The target was the twin-arginine translocation pathway signal protein from Acetobacteraceae.

Target sequence: MSRPSVSRRGVLAASLAATAASIPAVASSCPAPGPDAVLLDVLARFWLAERVILAMEASTEPPLADPEYPAWEAKFDGLIASRAQAMGQMAGIRSMTPEGRRGKAQVVERCLPSSVRWGDGGMQTPESLLALSLARDVAGGAA

Starting minibinder: MSEAELRELEREFGRFVRLEWRKIRRELAALGDMTPEELDEARKEHYREHKALFEEYIEELRRR

All structures and binding effects described here were predicted by computation, not measured in a laboratory.

## Variant 1: Phe16Tyr

Predicted binding after Phe16Tyr was about the same. Phe16, on the binder's first helix, lay against target Trp118. Tyrosine kept that contact and added a hydrogen bond to the tryptophan's backbone, which may only have repaid the cost of taking a polar group out of water. The starting design remained the parent, the design on which the next change was made.

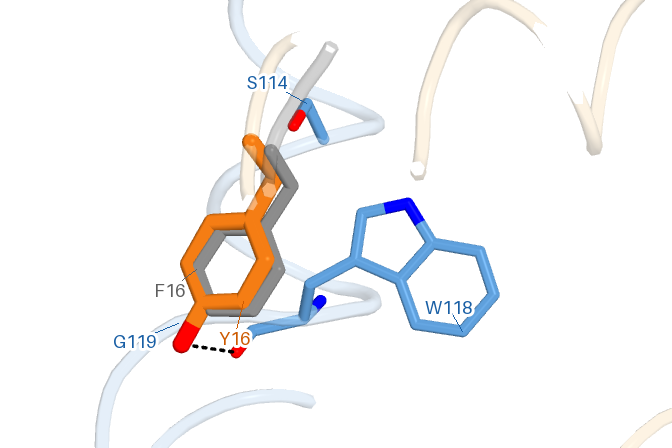
Phe16Tyr, with the old side chain in gray, the new one in orange, and target Ser114, Trp118 and Gly119 in blue. Here and below, any dashes link polar atoms that lie close in one sampled model; the discussion ignores those that don't recur across predictions.

## Variant 2: Phe13Leu

With Phe13Leu, affinity for the target was expected to stay put. Phe13, a helical turn from binder Phe16, also touched target Trp118, and leucine did likewise. A nonpolar side chain without a ring apparently sufficed here, but the change was not kept.

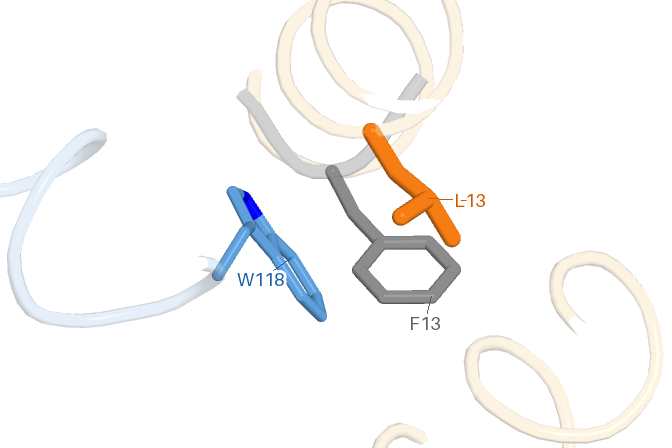
Phe13Leu beside target Trp118.

## Variant 3: Glu12Lys

With Glu12Lys, the modelled association deteriorated. On the first helix, Glu12 had formed a salt bridge with target Arg117 and rested against Ser114 and Trp118. Lysine traded all of this for a hydrogen bond to the backbone of target Leu112. A positive charge probably suited the neighbourhood of Arg117 less well than a negative one.

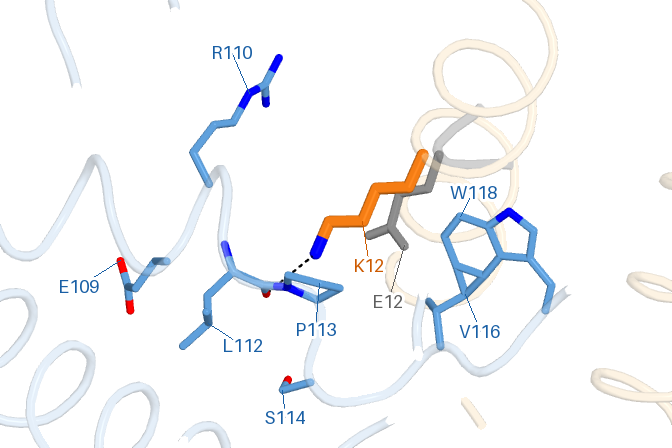
Glu12Lys among target residues including Arg110, Leu112, Ser114 and Trp118.

## Variant 4: Glu12Met and Phe13Ile

Binding after Glu12Met and Phe13Ile was predicted to be weaker. The uncharged methionine lost the salt bridge to target Arg117 and only grazed the surface, while isoleucine met target Ser114 and Trp118. The binder also shifted on the target. Losing the glutamate was a plausible cause, as in variant 3, although the two changes were not separated.

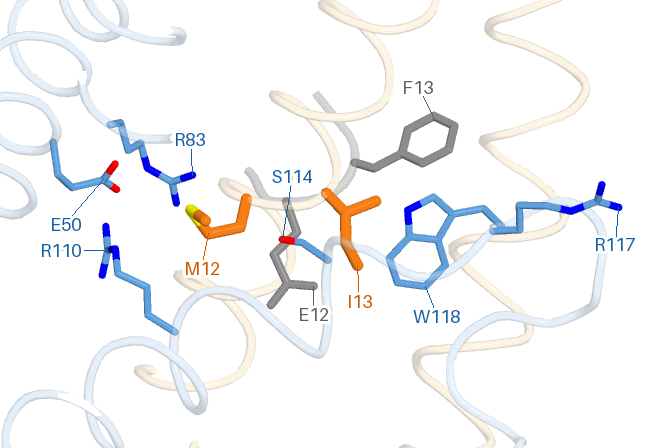
Glu12Met and Phe13Ile with target residues including Ser114, Arg117 and Trp118.

## Variant 5: Arg11Lys and Phe13Tyr

With Arg11Lys and Phe13Tyr, computed affinity stayed about level, and neither change was kept. Binder Arg11 had touched target Leu54 while sitting near the like-charged Arg110, whereas lysine made no lasting contact. Lost packing and relieved repulsion may have cancelled out. Tyrosine preserved the contact of position 13 with target Trp118.

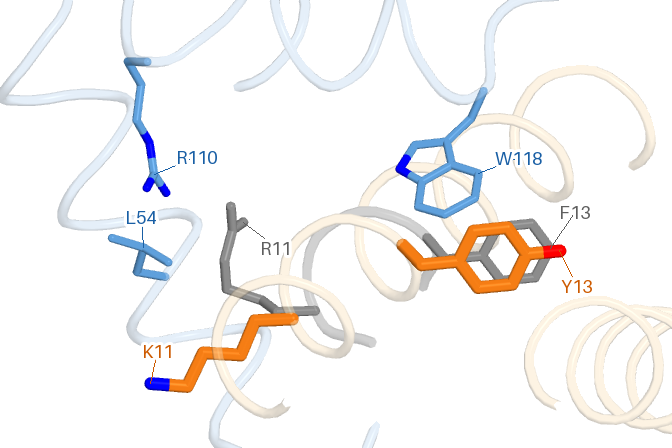
Arg11Lys and Phe13Tyr with target Leu54, Arg110 and Trp118.

## Variant 6: Arg26Lys

With Arg26Lys, the predicted association improved. Arg26, late in the first helix, had no stable partner on the target, and lysine just reached target Asp77. Attraction between opposite charges may have helped, though so faint a contact hardly explained the gain. This variant became the parent.

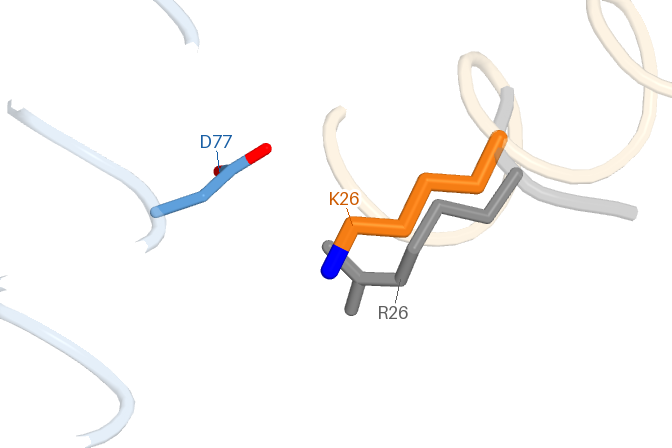
Arg26Lys near target Asp77.

## Variant 7: Arg11Tyr and Arg22Pro

Modelled binding after Arg11Tyr and Arg22Pro was much weaker. Binder Arg22 had formed salt bridges with target Glu73 and Asp77, hydrogen-bonded to Tyr69 and leaned on Phe76. Proline touched target Asp77 and Ile80 but made none of those polar bonds, and, lacking a backbone amide hydrogen, it may also have disturbed the first helix. The new tyrosine only brushed target Leu54 and Glu57, and its share of the loss was unknown.

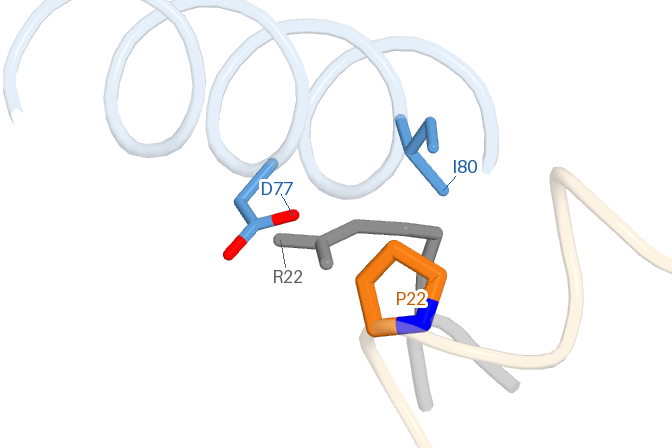
Arg22Pro near target Asp77 and Ile80, with the parent superimposed on the variant's pose.

## Variant 8: Leu19Gln

With Leu19Gln, affinity was expected to decrease. Leu19, midway along the first helix, had nestled against target Ile80. Glutamine gave that up and scarcely reached target Arg83, and binder Arg22 lost its hydrogen bond to target Tyr69. A polar amide was probably a poor match for this nonpolar patch.

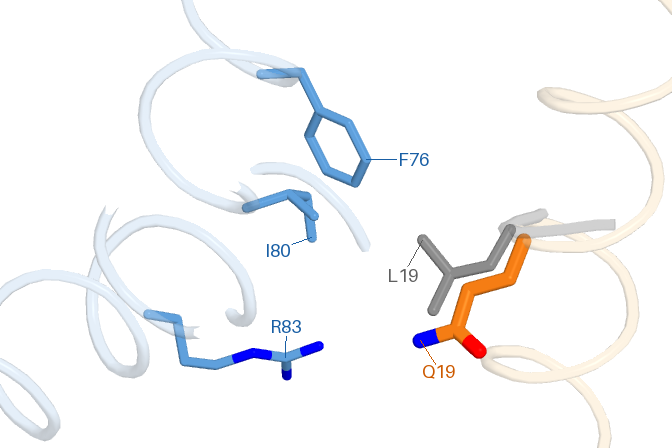
Leu19Gln with target Phe76, Ile80 and Arg83.

## Variant 9: Phe13Tyr and Arg22Met

With Phe13Tyr and Arg22Met, the computed association improved. Position 13 stayed against target Trp118. Methionine gave up the arginine's salt bridges and hydrogen bond and lay against target Trp72, Glu73 and Phe76, where its flexible, nonpolar chain may have suited the aromatic rings. Neither change was tested alone, so the credit belonged to the pair, and both entered the new parent.

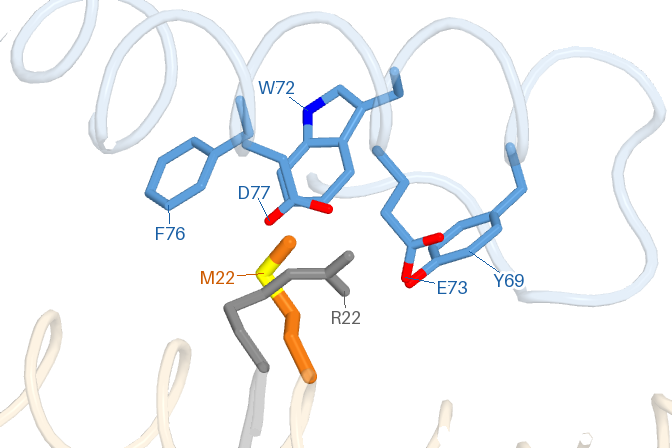
Arg22Met with target Tyr69, Trp72, Glu73, Phe76 and Asp77.

## Variant 10: Asp40Glu

Predicted binding after Asp40Glu was essentially unchanged. On the second helix, Asp40 had touched target loop residues Pro63 and Leu64 and hydrogen-bonded to the Leu64 backbone. The longer glutamate kept the bond but lost the packing, which suggested that this packing contributed little. The parent retained aspartate.

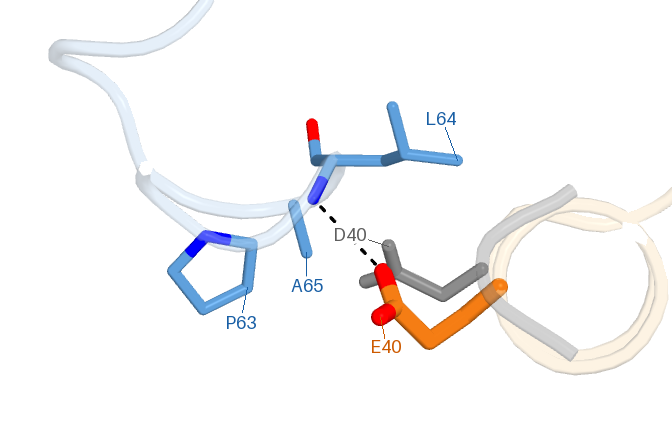
Asp40Glu beside target Pro63, Leu64 and Ala65.

## Variant 11: Arg15Glu and Asp40Glu

With Arg15Glu and Asp40Glu, affinity was predicted to fall steeply. Arg15, on the first helix, had paired with target Glu50 and Glu57, despite the nearby Arg83 and Arg110. Glutamate gained a salt bridge to target Arg83 but lost the original bridges and faced the like charge of Glu50. Binder Glu40 merely skimmed target Leu64. Since Asp40Glu alone had been neutral, the charge reversal at position 15 was the likely cause.

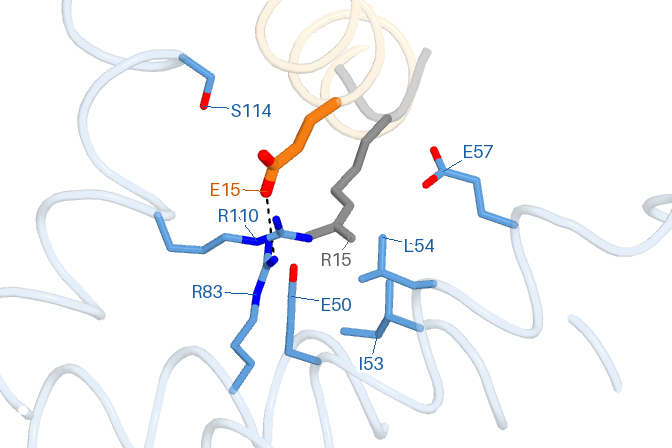
Arg15Glu among target residues including Glu50, Glu57, Arg83 and Arg110.

## Variant 12: Leu9Arg and Arg43Trp

With Leu9Arg and Arg43Trp, the modelled association deteriorated sharply. Binder Leu9 had rested on target Arg117, and arginine kept the contact but brought positive charges together. On the second helix, Arg43 had held the target loop through a salt bridge to Glu61, a hydrogen bond to the Pro62 backbone and packing against Leu64. Tryptophan found no lasting partner. Either change could have been costly.

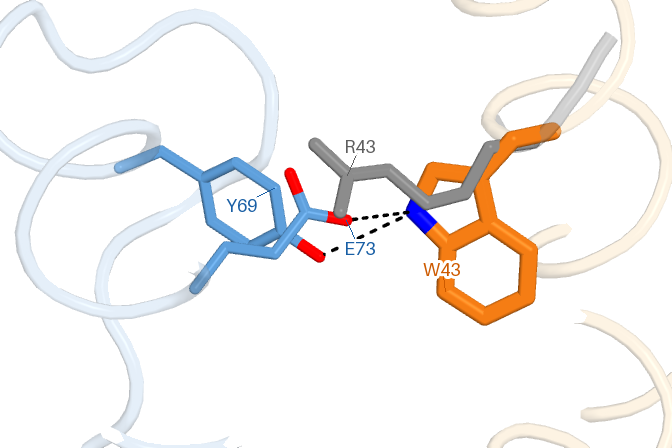
Arg43Trp with target Tyr69 and Glu73, the parent overlaid on the variant's pose.

## Variant 13: Leu39Val and Phe54Val

Computed binding after Leu39Val and Phe54Val was far weaker. Both changes shrank side chains on the second helix. Position 39 grazed target Leu64 before and after, but valine at position 54 lost the phenylalanine's contact with target Trp118. Valine also favors helices less, so the pair may have loosened the binder's own fold.

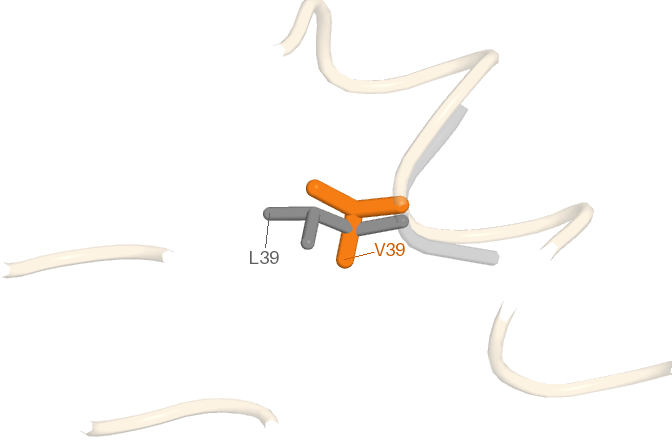
Leu39Val with the parent overlaid on the variant's pose and no target residue near enough to draw.

## Variant 14: Arg15Gln and Arg18His

With Arg15Gln and Arg18His, expected affinity dropped greatly. Glutamine replaced the salt bridges to target Glu50 and Glu57 with hydrogen bonds to Glu57 and Arg83. Histidine, a turn along the helix, stayed against target Phe76 and touched Trp72, but lost the arginine's salt bridge to Glu61. The target's glutamates appeared to need positively charged partners, for which hydrogen bonds and ring packing were poor substitutes.

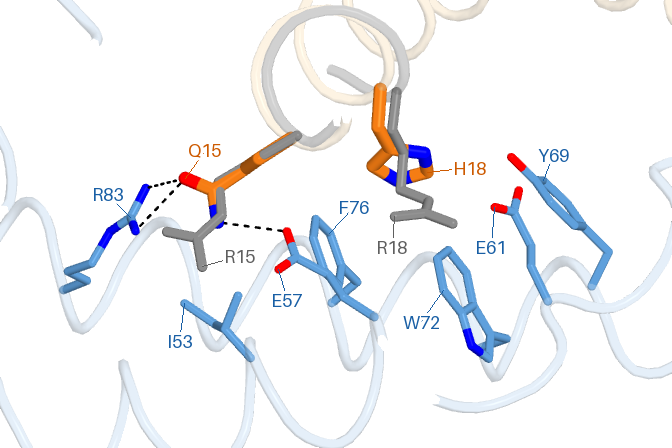
Arg15Gln and Arg18His with target residues including Glu57, Glu61, Trp72, Phe76 and Arg83.

## Variant 15: Ala29Lys

With Ala29Lys, the predicted association worsened severely. Neither residue at this site, toward the end of the first helix, made a steady contact with the target, so direct contacts did not explain the result. Elsewhere some contacts formed, while binder Glu8, Leu19 and Met22 parted from target Arg110, Phe76 and Trp72, respectively. The effect may have been indirect.

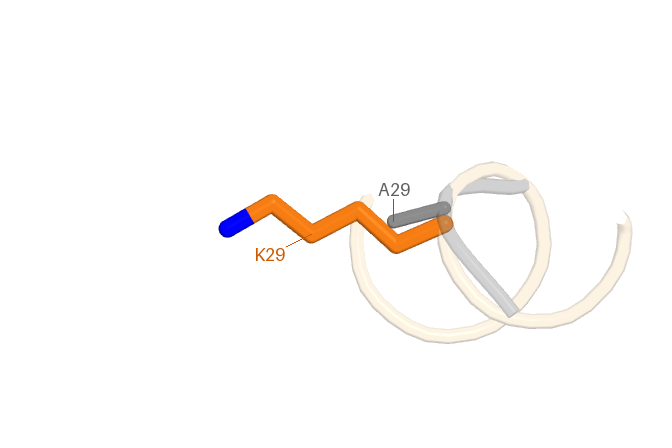
Ala29Lys with the parent superimposed on the variant's pose and no target residue close enough to show.

## Variant 16: Arg25Tyr

Binding after Arg25Tyr was computed to be weaker. Arg25, on the first helix, had lain against target Leu64 and Tyr69 and formed a salt bridge with Glu73. Tyrosine touched the same residues but could not pair charges, which suggested that packing alone was not enough here.

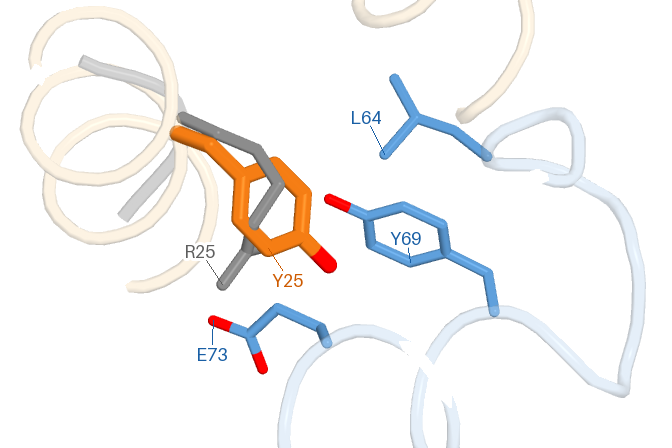
Arg25Tyr with target Leu64, Tyr69 and Glu73.

## Variant 17: Tyr13Phe and Arg43Tyr

With Tyr13Phe and Arg43Tyr, affinity was expected to decrease sharply. The restored phenylalanine still met target Trp118. Tyrosine at position 43 lost the arginine's bonds to target Glu61 and Pro62 and hardly reached Leu64, and binder Asp40 lost its hydrogen bond to that loop. As in variant 12, the contacts pointed toward the loss of Arg43, although it was never changed alone.

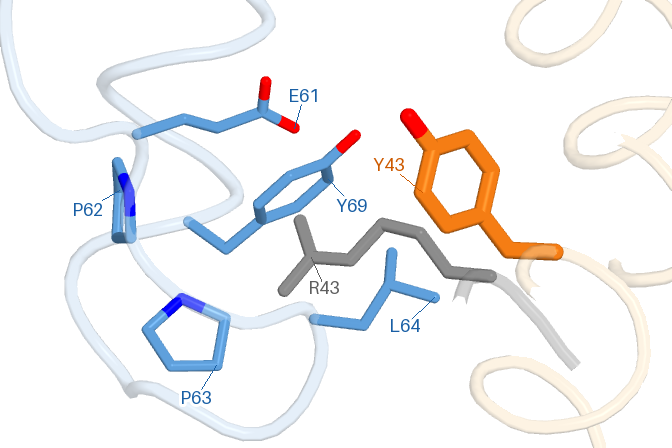
Arg43Tyr with target Glu61, Pro62, Pro63, Leu64 and Tyr69.

## Variant 18: Pro36Leu and Leu39Ile

With Pro36Leu and Leu39Ile, the modelled association improved. Early in the second helix, Pro36 had touched target Ala65, and leucine covered both Leu64 and Ala65. Position 39 still only brushed target Leu64. Broader nonpolar contact may have outweighed the loss of binder Asp40's hydrogen bond to the loop, though the changes were not tested separately. Both were carried into the new parent.

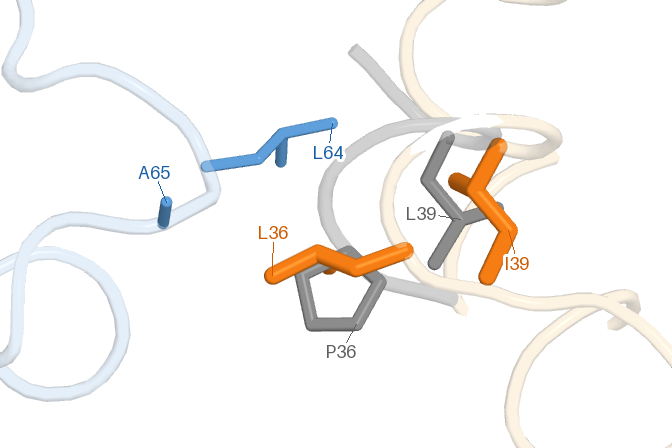
Pro36Leu and Leu39Ile beside target Leu64 and Ala65.

## Variant 19: Ala29Lys and His50Lys

Predicted binding after Ala29Lys and His50Lys was much weaker. Unlike alanine, binder Lys29 just reached target Glu73, while position 50, on the second helix, had no steady target contact either way. Binder Glu8 and Leu19 again parted from target Arg110 and Phe76. Variant 15 suggested that Ala29Lys could account for the loss, but the mechanism remained unclear.

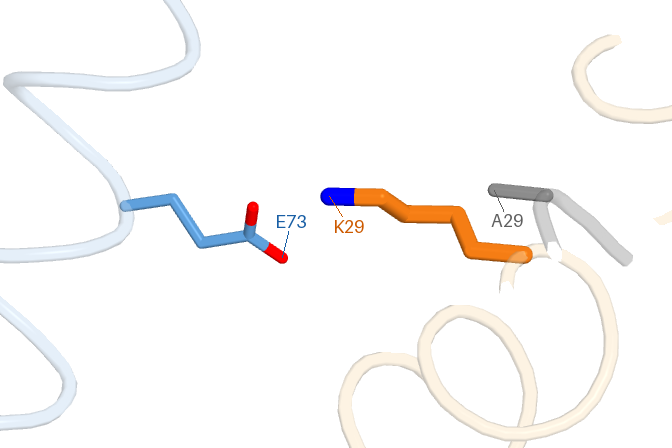
Ala29Lys near target Glu73.

## What the predictions favored

The best design was variant 18, which carried Phe13Tyr, Arg22Met, Arg26Lys, Pro36Leu and Leu39Ile. It was predicted to bind far better than the starting design, with a confidently modelled interface.

Final sequence: MSEAELRELEREYGRFVRLEWMKIRKELAALGDMTLEEIDEARKEHYREHKALFEEYIEELRRR

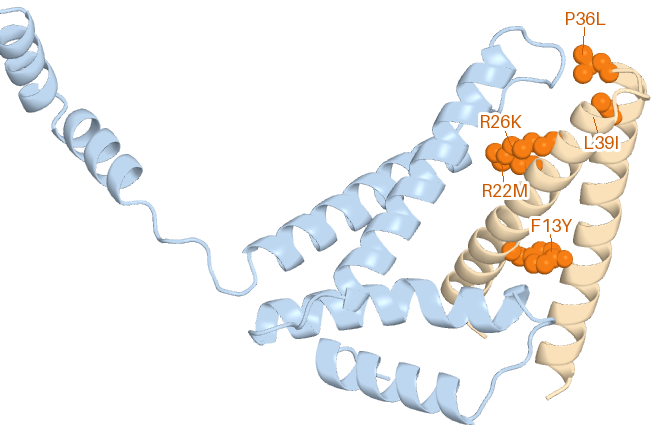
The final complex, with the target in pale blue, the binder in pale orange and the side chains that differ from the start as orange spheres.

The predictions favored a binder that met the target's acidic residues with positive charges: binder Arg15 with target Glu50 and Glu57, Arg18 and Arg43 with target Glu61, Arg25 with target Glu73, and Lys26 with target Asp77. The pattern reversed early in the first helix, where binder Glu8 and Glu12 paired with target Arg110 and Arg117.

Elsewhere they favored nonpolar packing. Binder Leu19 and Met22 covered the patch formed by target Trp72, Phe76 and Ile80, and binder Leu36 covered the target loop at Leu64 and Ala65. Binder Tyr13, Phe16, Phe54 and Tyr57 gathered around target Trp118, with leucine tolerated at position 13 and tyrosine at 16.

The predictions argued against reversing the charge at binder position 12 or 15, replacing Arg25 with tyrosine, or placing glutamine at 19 or lysine at 29. On the less direct evidence of paired changes, they also disfavored proline at 22, valines at 39 and 54, arginine at 9, uncharged replacements at 12, 15 and 18, and an aromatic ring in place of Arg43.